Researcher: The target is a putative XRE family transcriptional regulator from Cyanophyceae: MIKNNIKSLMEAQGLTRYRLWKDTKLNRETAYRLYDDPDYIPSKSVMECLWKTYRWQPAQYIFCIPEELTQQAV

The starting binder is a nanobody, numbered sequentially along its chain: QVQLQESGGGLVQAGGSLRLSCAASGSLSGFFQMGWYRQAPGKEREFVAGISDDGRIFYADSVKGRFTISRDNAKNTVYLQMNSLKPEDTAVYYCAVVFFLRAGGSYPGGGLEYYWGQGTQVTVSS

Folding the sequences together gives this model.
Amino acid sequence: MIKNNIKSLMEAQGLTRYRLWKDTKLNRETAYRLYDDPDYIPSKSVMECLWKTYRWQPAQYIFCIPEELTQQAV
Amino acid sequence: QVQLQESGGGLVQAGGSLRLSCAASGSLSGFFQMGWYRQAPGKEREFVAGISDDGRIFYADSVKGRFTISRDNAKNTVYLQMNSLKPEDTAVYYCAVVFFLRAGGSYPGGGLEYYWGQGTQVTVSS
Repeated sequence: MIKNNIKSLMEAQGLTRYRLWKDTKLNRETAYRLYDDPDYIPSKSVMECLWKTYRWQPAQYIFCIPEELTQQAV
Repeated sequence: QVQLQESGGGLVQAGGSLRLSCAASGSLSGFFQMGWYRQAPGKEREFVAGISDDGRIFYADSVKGRFTISRDNAKNTVYLQMNSLKPEDTAVYYCAVVFFLRAGGSYPGGGLEYYWGQGTQVTVSS
């Protein structure tokens, strides 16, 4: 499964959803979804915006979860 | 592997100042942050201040303007200058190094790896 880690990254740096919205100038719904929804995969333009704002590499917040951690039926 | 040594905690009256230090063992590389978190009795550990590998500085809103974080890159040492201390600043202060990219990290924390110091008590009396 592919997930975003934006929430954990923001918490490590003391950033709130409000601060993310104001700093990135993304629309509010998109900024809040980055934090609230680990299944949301940001578009190229959103990832470039995060780079411009915070210098976050996509590898810092996009990752794959091994199947054994997702409790899948065989 | 990273080991952290903290110093500088203690007892101080409200309005006073303390300076915390934290030295990290070895060389740090990649995407990381050195910083300070704190935990008051009965509360969750919270972010206080951090400085990233590229020099960006972050503060919790509750400490902005009173606390200053700095880093001595030659010594891999981070400092927290705490001014205008208040009783609500009373907590155990933990130095931490956070790595922002880790394969195989546990979900939902995924990708982040924290290394913690022992903690140092800061007590601000009224």

Modeller: Every structure and binding outcome here is computed, not measured.

Researcher: Take L to F at binder position 101 with Y to E at 114. Is binding stronger or weaker?

Modeller: Weaker than the starting reference, in the prediction. Binder L101 rests against target A59, while binder Y114 grazes target S8 and A12. The mutant has no reliable pose, so neither replacement can be singled out.

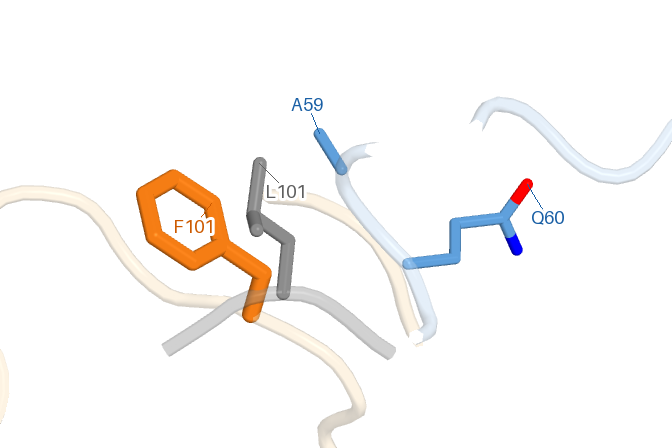
L to F at position 101, with the old side chain gray, the new one orange, and target A59 and Q60 blue. Each close-up shows one of several predicted models, with close polar atoms joined by dashes; only those that persist from model to model count as bonds in the text.

Researcher: Would D to Y at position 54 with V to W at 98 loosen the hold?

Modeller: Yes, it is predicted to loosen. The original residues only brush target R55 and A12, respectively. Larger rings may not fit, but no dependable pose confirms that.

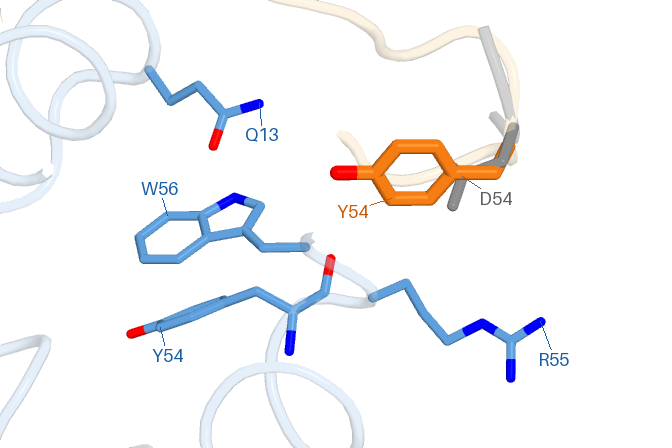
D to Y at position 54, overlaid on the reference pose near target Y54 and R55.

Researcher: Is Q to R at position 33 with V to I at 98 likely to gain or lose affinity?

Modeller: It is expected to lose affinity. Binder Q33 hydrogen-bonds to the backbone of target A12, which binder V98 skims. Longer, charged arginine might disrupt that bond, though the mutant's placement is uncertain.

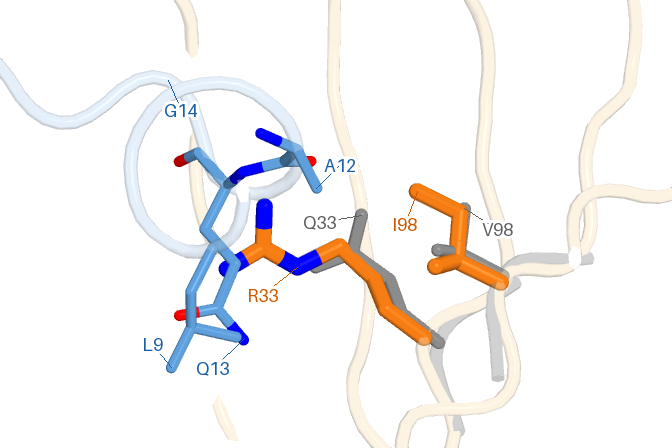
Q to R at position 33 and V to I at 98, overlaid on the reference pose near target A12 and Q13.

Researcher: Stronger or weaker with L to D at position 101 and G to P at 110?

Modeller: Neither; predicted binding is about equal, so the reference stays. Aspartate gives up leucine's contact with target A59. Proline, lacking a backbone NH, trades glycine's backbone hydrogen bond to target N5 for packing against target I65, which may compensate.

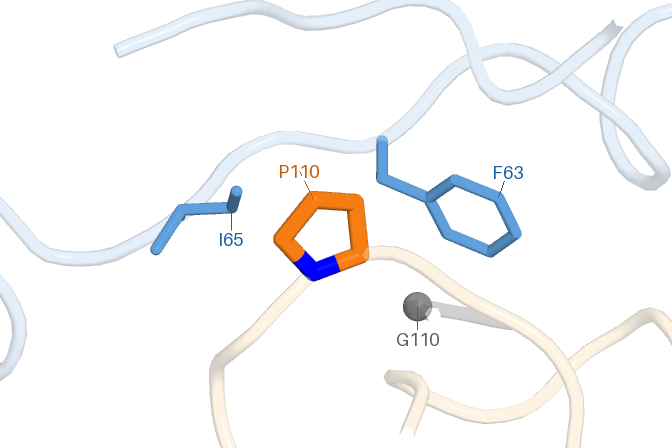
G to P at position 110, near target F63 and I65.

Researcher: Would L to T at position 101 loosen the hold?

Modeller: No, the modelled hold tightens, and this becomes the reference. The residue's packing shifts from target A59 to Q60. Smaller, more polar threonine may be a better neighbor for that glutamine.

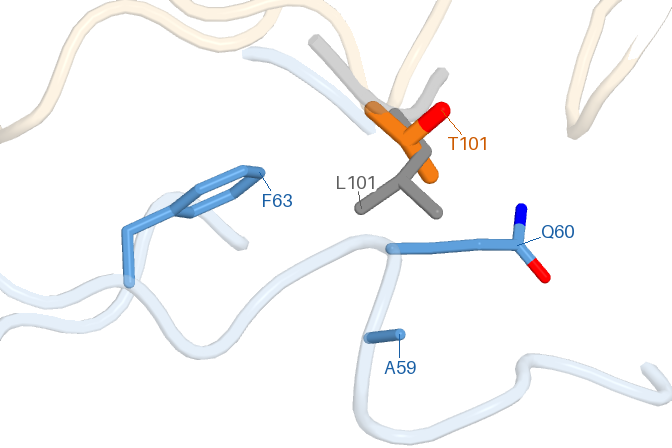
L to T at position 101, near target A59, Q60 and F63.

Researcher: Assess the affinity with R to D at position 56 and F to M at 100.

Modeller: A large loss is predicted. Binder R56 hydrogen-bonds to target T53's backbone and leans on target Y54; binder F100 sits against target L9, Q13 and Q60. No credible pose emerges, perhaps because aspartate lacks arginine's reach and methionine lacks the ring's broad face.

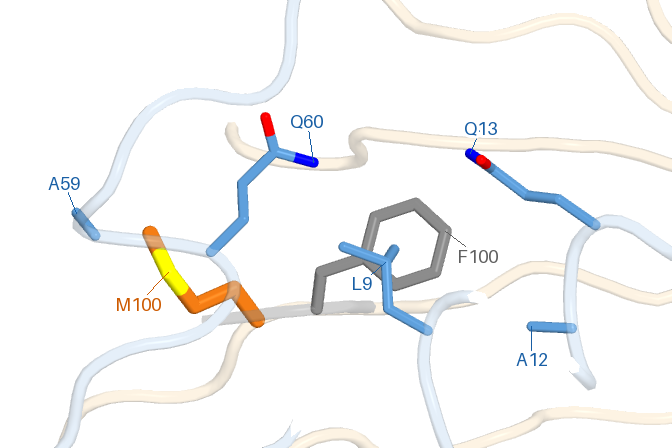
F to M at position 100, overlaid on the reference pose near target L9, Q13 and Q60.

Researcher: Pick the word for Q to L at position 33 with L to F at 112: stronger or weaker?

Modeller: Much weaker, as computed. Binder Q33 hydrogen-bonds to target Q13 and the A12 backbone, which leucine's side chain cannot do. Binder L112 meets target S8, where phenylalanine might be cramped. The new arrangement is unresolved.

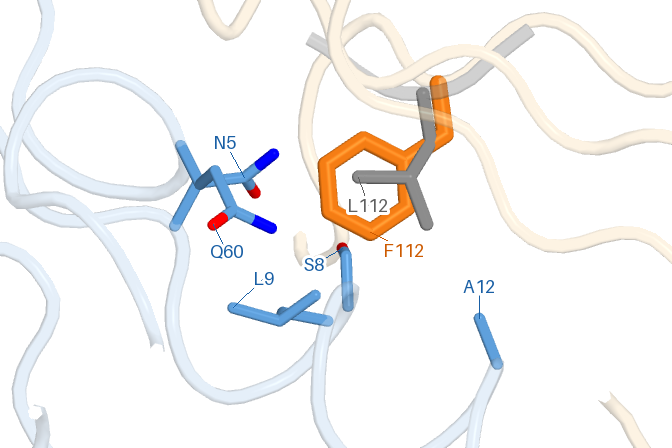
L to F at position 112, overlaid on the reference pose near target S8 and L9.

Researcher: Would you expect D to Y at position 54 with F to L at 58 to loosen the grip?

Modeller: Yes, the predicted grip loosens greatly. Binder D54 only grazes target R55, but binder F58 covers target Q13, L15 and Y54. Leucine may underfill that patch, though two replacements and no trustworthy pose leave the cause open.

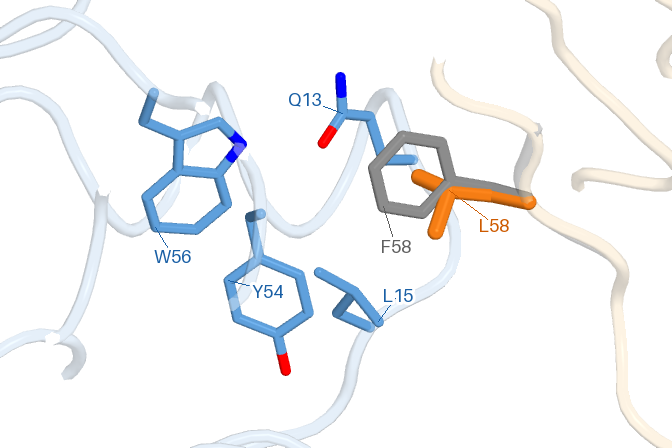
F to L at position 58, overlaid on the reference pose near target Q13, L15 and Y54.

Researcher: Does G to S at position 110 gain or lose affinity?

Modeller: Likely neither; computed affinity holds, and the reference keeps glycine. The backbone hydrogen bond to target N5 disappears and serine finds no lasting partner, suggesting that bond contributes little.

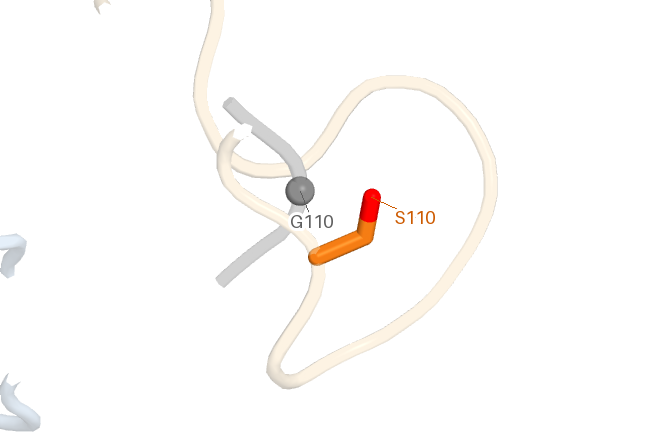
G to S at position 110, with no target residue close enough to draw.

Researcher: Stronger or weaker for F to E at position 58 alone?

Modeller: Far weaker, by prediction. A charged carboxylate replaces the ring lying against target Q13, L15 and Y54, and no convincing pose remains. Burying charge against that partly hydrophobic patch is probably costly.

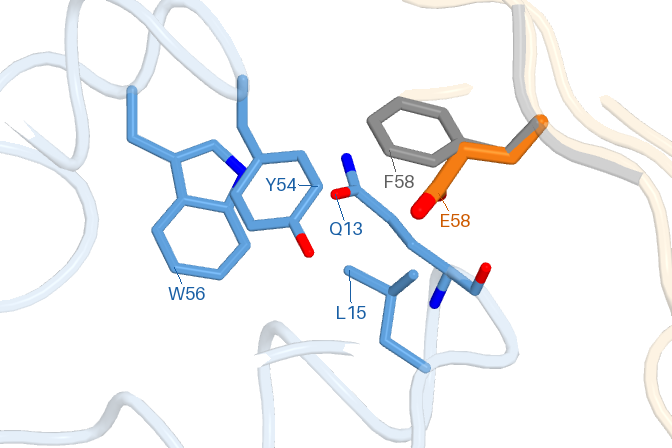
F to E at position 58, overlaid on the reference pose near target L15 and Y54.

Researcher: Would F to G at position 31 with F to I at 58 loosen the hold?

Modeller: Yes, severely in the model. Glycine removes the side chain touching target Q57, A59 and Q60. Isoleucine stays hydrophobic but offers no flat ring to target Q13, L15 and Y54. Either could matter, and the mutant cannot be placed reliably.

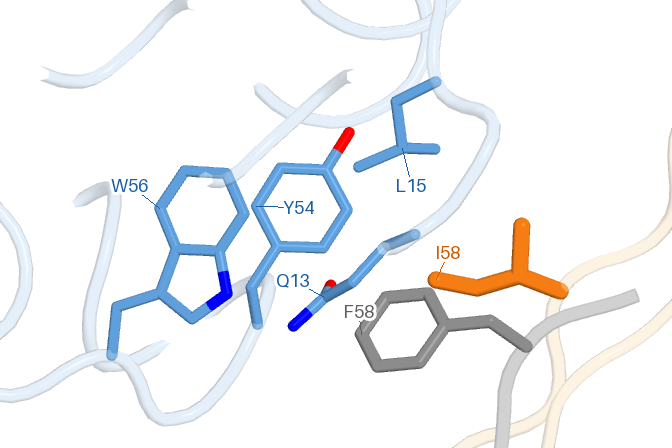
F to I at position 58, near target Q13, L15 and Y54.

Researcher: Assess D to E at position 54 with V to W at 98: gain or loss?

Modeller: A large predicted loss of affinity. The original residues lightly touch target R55 and A12, respectively; the new contacts are unknown. Glutamate preserves the charge, so tryptophan's bulk is the likelier cause, though it is not isolated.

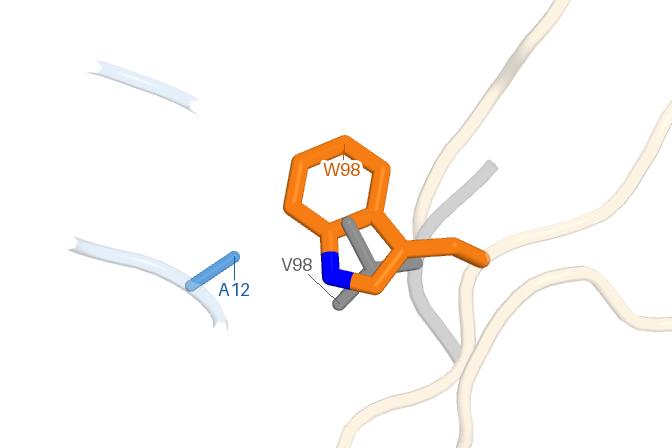
V to W at position 98, overlaid on the reference pose near target A12.

Researcher: Which word fits F to E at position 58 with G to M at 109: stronger or weaker?

Modeller: Predicted binding is far weaker, with no settled pose. Binder G109 has no consistent contact to lose. Glutamate alone is already very costly beside target Q13, L15 and Y54, so this says little about methionine.

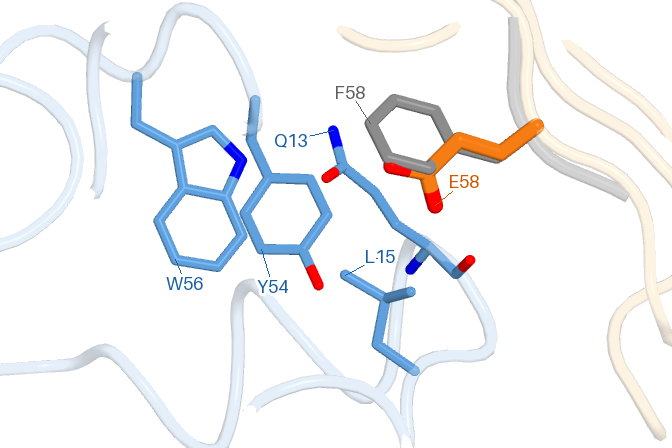
F to E at position 58, overlaid on the reference pose near target Q13, L15 and Y54.

Researcher: Would R to K at position 56 with G to W at 109 loosen the hold?

Modeller: No, it is predicted to tighten greatly, making this the reference. Lysine keeps arginine's charge, its hydrogen bond to target T53's backbone and its contact with target Y54. Tryptophan reaches target I65 from a previously unengaged position. That added hydrophobic packing plausibly helps, but the gain belongs to the pair.

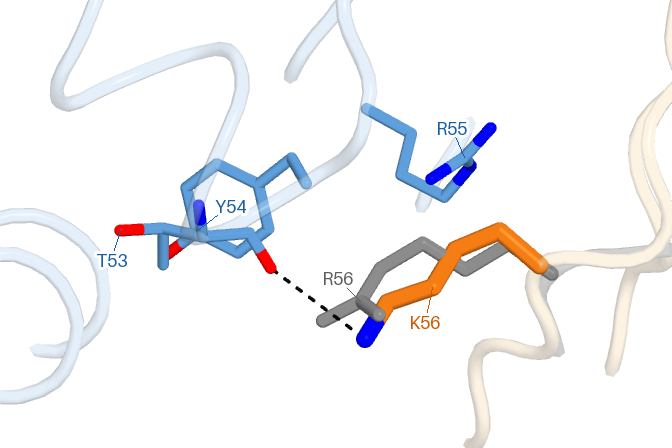
R to K at position 56, near target T53, Y54 and R55.

Researcher: Is Q to Y at position 33 with F to H at 58 likely to gain or lose affinity?

Modeller: It is expected to lose a great deal. Tyrosine may not reproduce glutamine's hydrogen bonds to target A12 and Q13, while histidine offers a smaller, more polar ring to target L15 and Y54. Without a firm pose, both explanations are tentative.

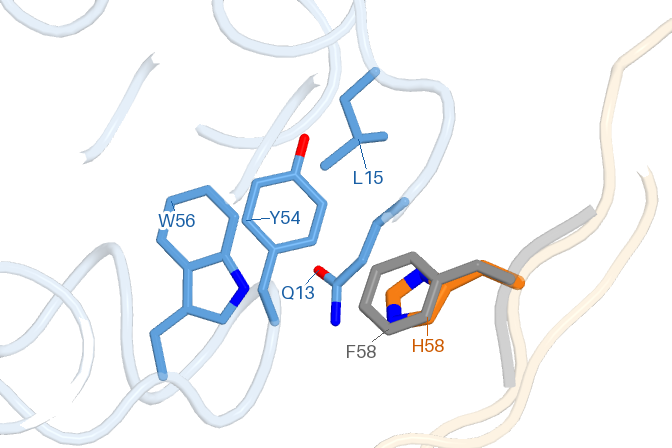
F to H at position 58, overlaid on the reference pose near target Q13, L15 and Y54.

Researcher: Stronger or weaker with T to A at position 101?

Modeller: Neither; modelled binding is about equal, and the reference keeps threonine. Binder T101 now only skims target A59 and Q60. Alanine nestles against target Q60 and F63 without apparent benefit, and the hydroxyl seems dispensable.

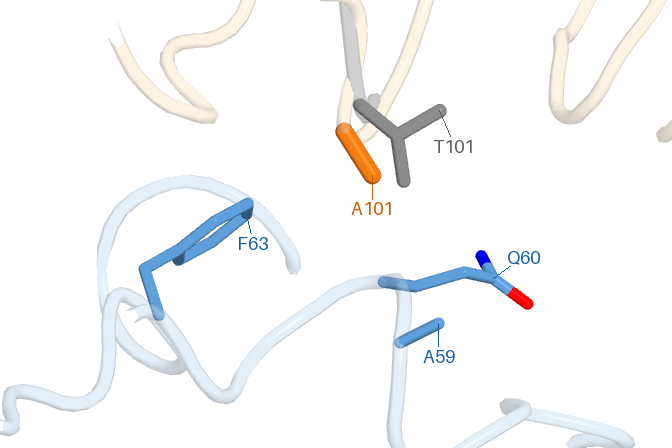
T to A at position 101, near target A59, Q60 and F63.

Researcher: Would F to L at position 31 together with T to A at 101 loosen the grip?

Modeller: No, the computed grip tightens, and both enter the reference. Leucine retains phenylalanine's contacts with target Q57 and Q60, and alanine settles against target A59. Since alanine alone is neutral, leucine appears to supply the gain, at least in this pairing. Its unchanged partners do not explain why.

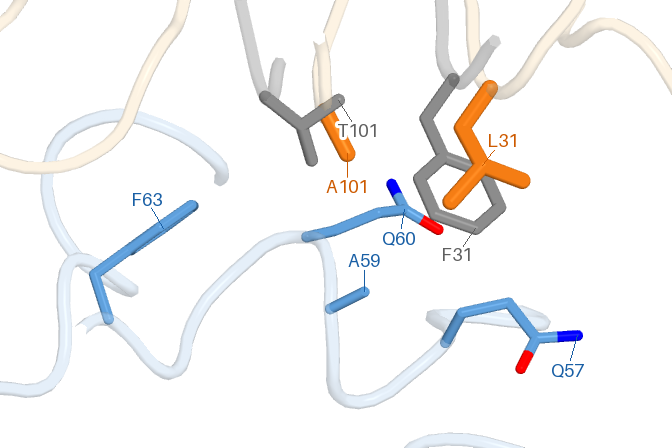
F to L at position 31 and T to A at 101, near target Q57, A59 and Q60.

Researcher: Assess the affinity with L to T at position 31.

Modeller: It is predicted to fall sharply. Threonine, probably too short, loses contact with target Q57 and Q60. The interface also shifts: binder F100 leaves target L9, binder F32 meets target L9 and Q13, and binder Y114 meets target A12. Those additions evidently do not compensate.

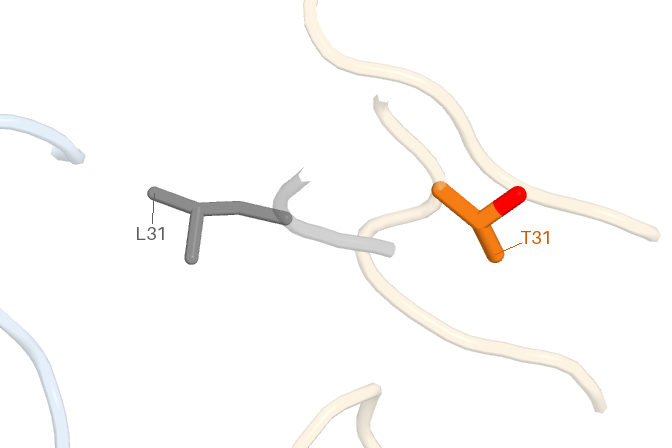
L to T at position 31, with the old binder overlaid on the new pose and no target residue close enough to draw.

Researcher: Stronger or weaker for G to S at position 110 with L to N at 112?

Modeller: Much weaker, in the prediction. Glycine brushes target N5 and F63; serine brushes only the latter. Asparagine swaps leucine's packing against target S8 for a hydrogen bond to its backbone, while binder Q33 and F100 gain packing against target Q13 and A12, respectively. Serine is neutral in an earlier reference, so losing leucine is the likelier cause.

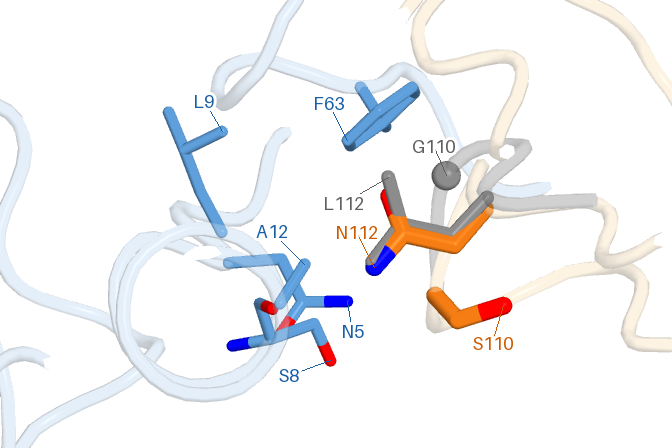
G to S at position 110 and L to N at 112, near target N5, S8 and F63.

Researcher: Which design is best overall?

Modeller: The one carrying F to L at position 31, R to K at 56, L to A at 101 and G to W at 109. It has a confidently modelled interface and far stronger predicted binding than the start: QVQLQESGGGLVQAGGSLRLSCAASGSLSGLFQMGWYRQAPGKEREFVAGISDDGKIFYADSVKGRFTISRDNAKNTVYLQMNSLKPEDTAVYYCAVVFFARAGGSYPWGGLEYYWGQGTQVTVSS

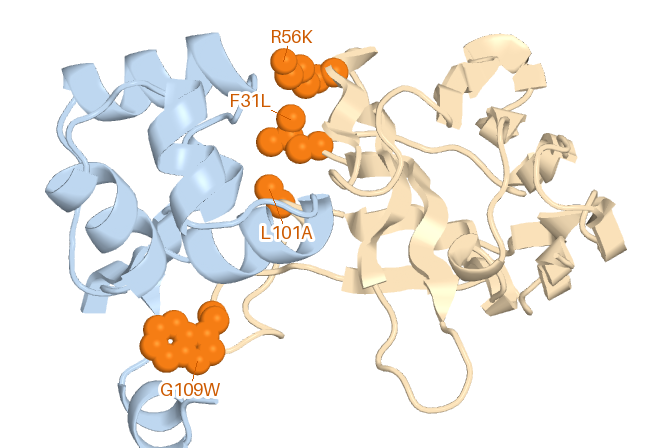
The whole complex, target pale blue and binder pale orange, with side chains that differ from the start as orange spheres.

Researcher: What does this target want from a binder?

Modeller: The predictions favor hydrophobic packing around a few hydrogen bonds. They favor phenylalanine at binder position 58 against target Q13, L15 and Y54, and leucine at 31 against target Q57 and Q60, with small alanine or threonine at 101.

Evidence from paired replacements is less direct. It favors glutamine at binder position 33 for bonding to target A12 and Q13, a long positive side chain at 56 reaching target T53, phenylalanine at 100 against target L9 and Q60, tryptophan at 109 against target K3 and I65, and leucine at 112 against target S8. Binder Y37 and F47, never varied, also engage the area around target A12, and binder D54 forms a salt bridge with target R55 in the final model.

The predictions argue against glutamate at binder position 58 and threonine at 31. More tentatively, they disfavor other replacements at 58 or 33, extra bulk at 98, and trading packing for a hydrogen bond at 112.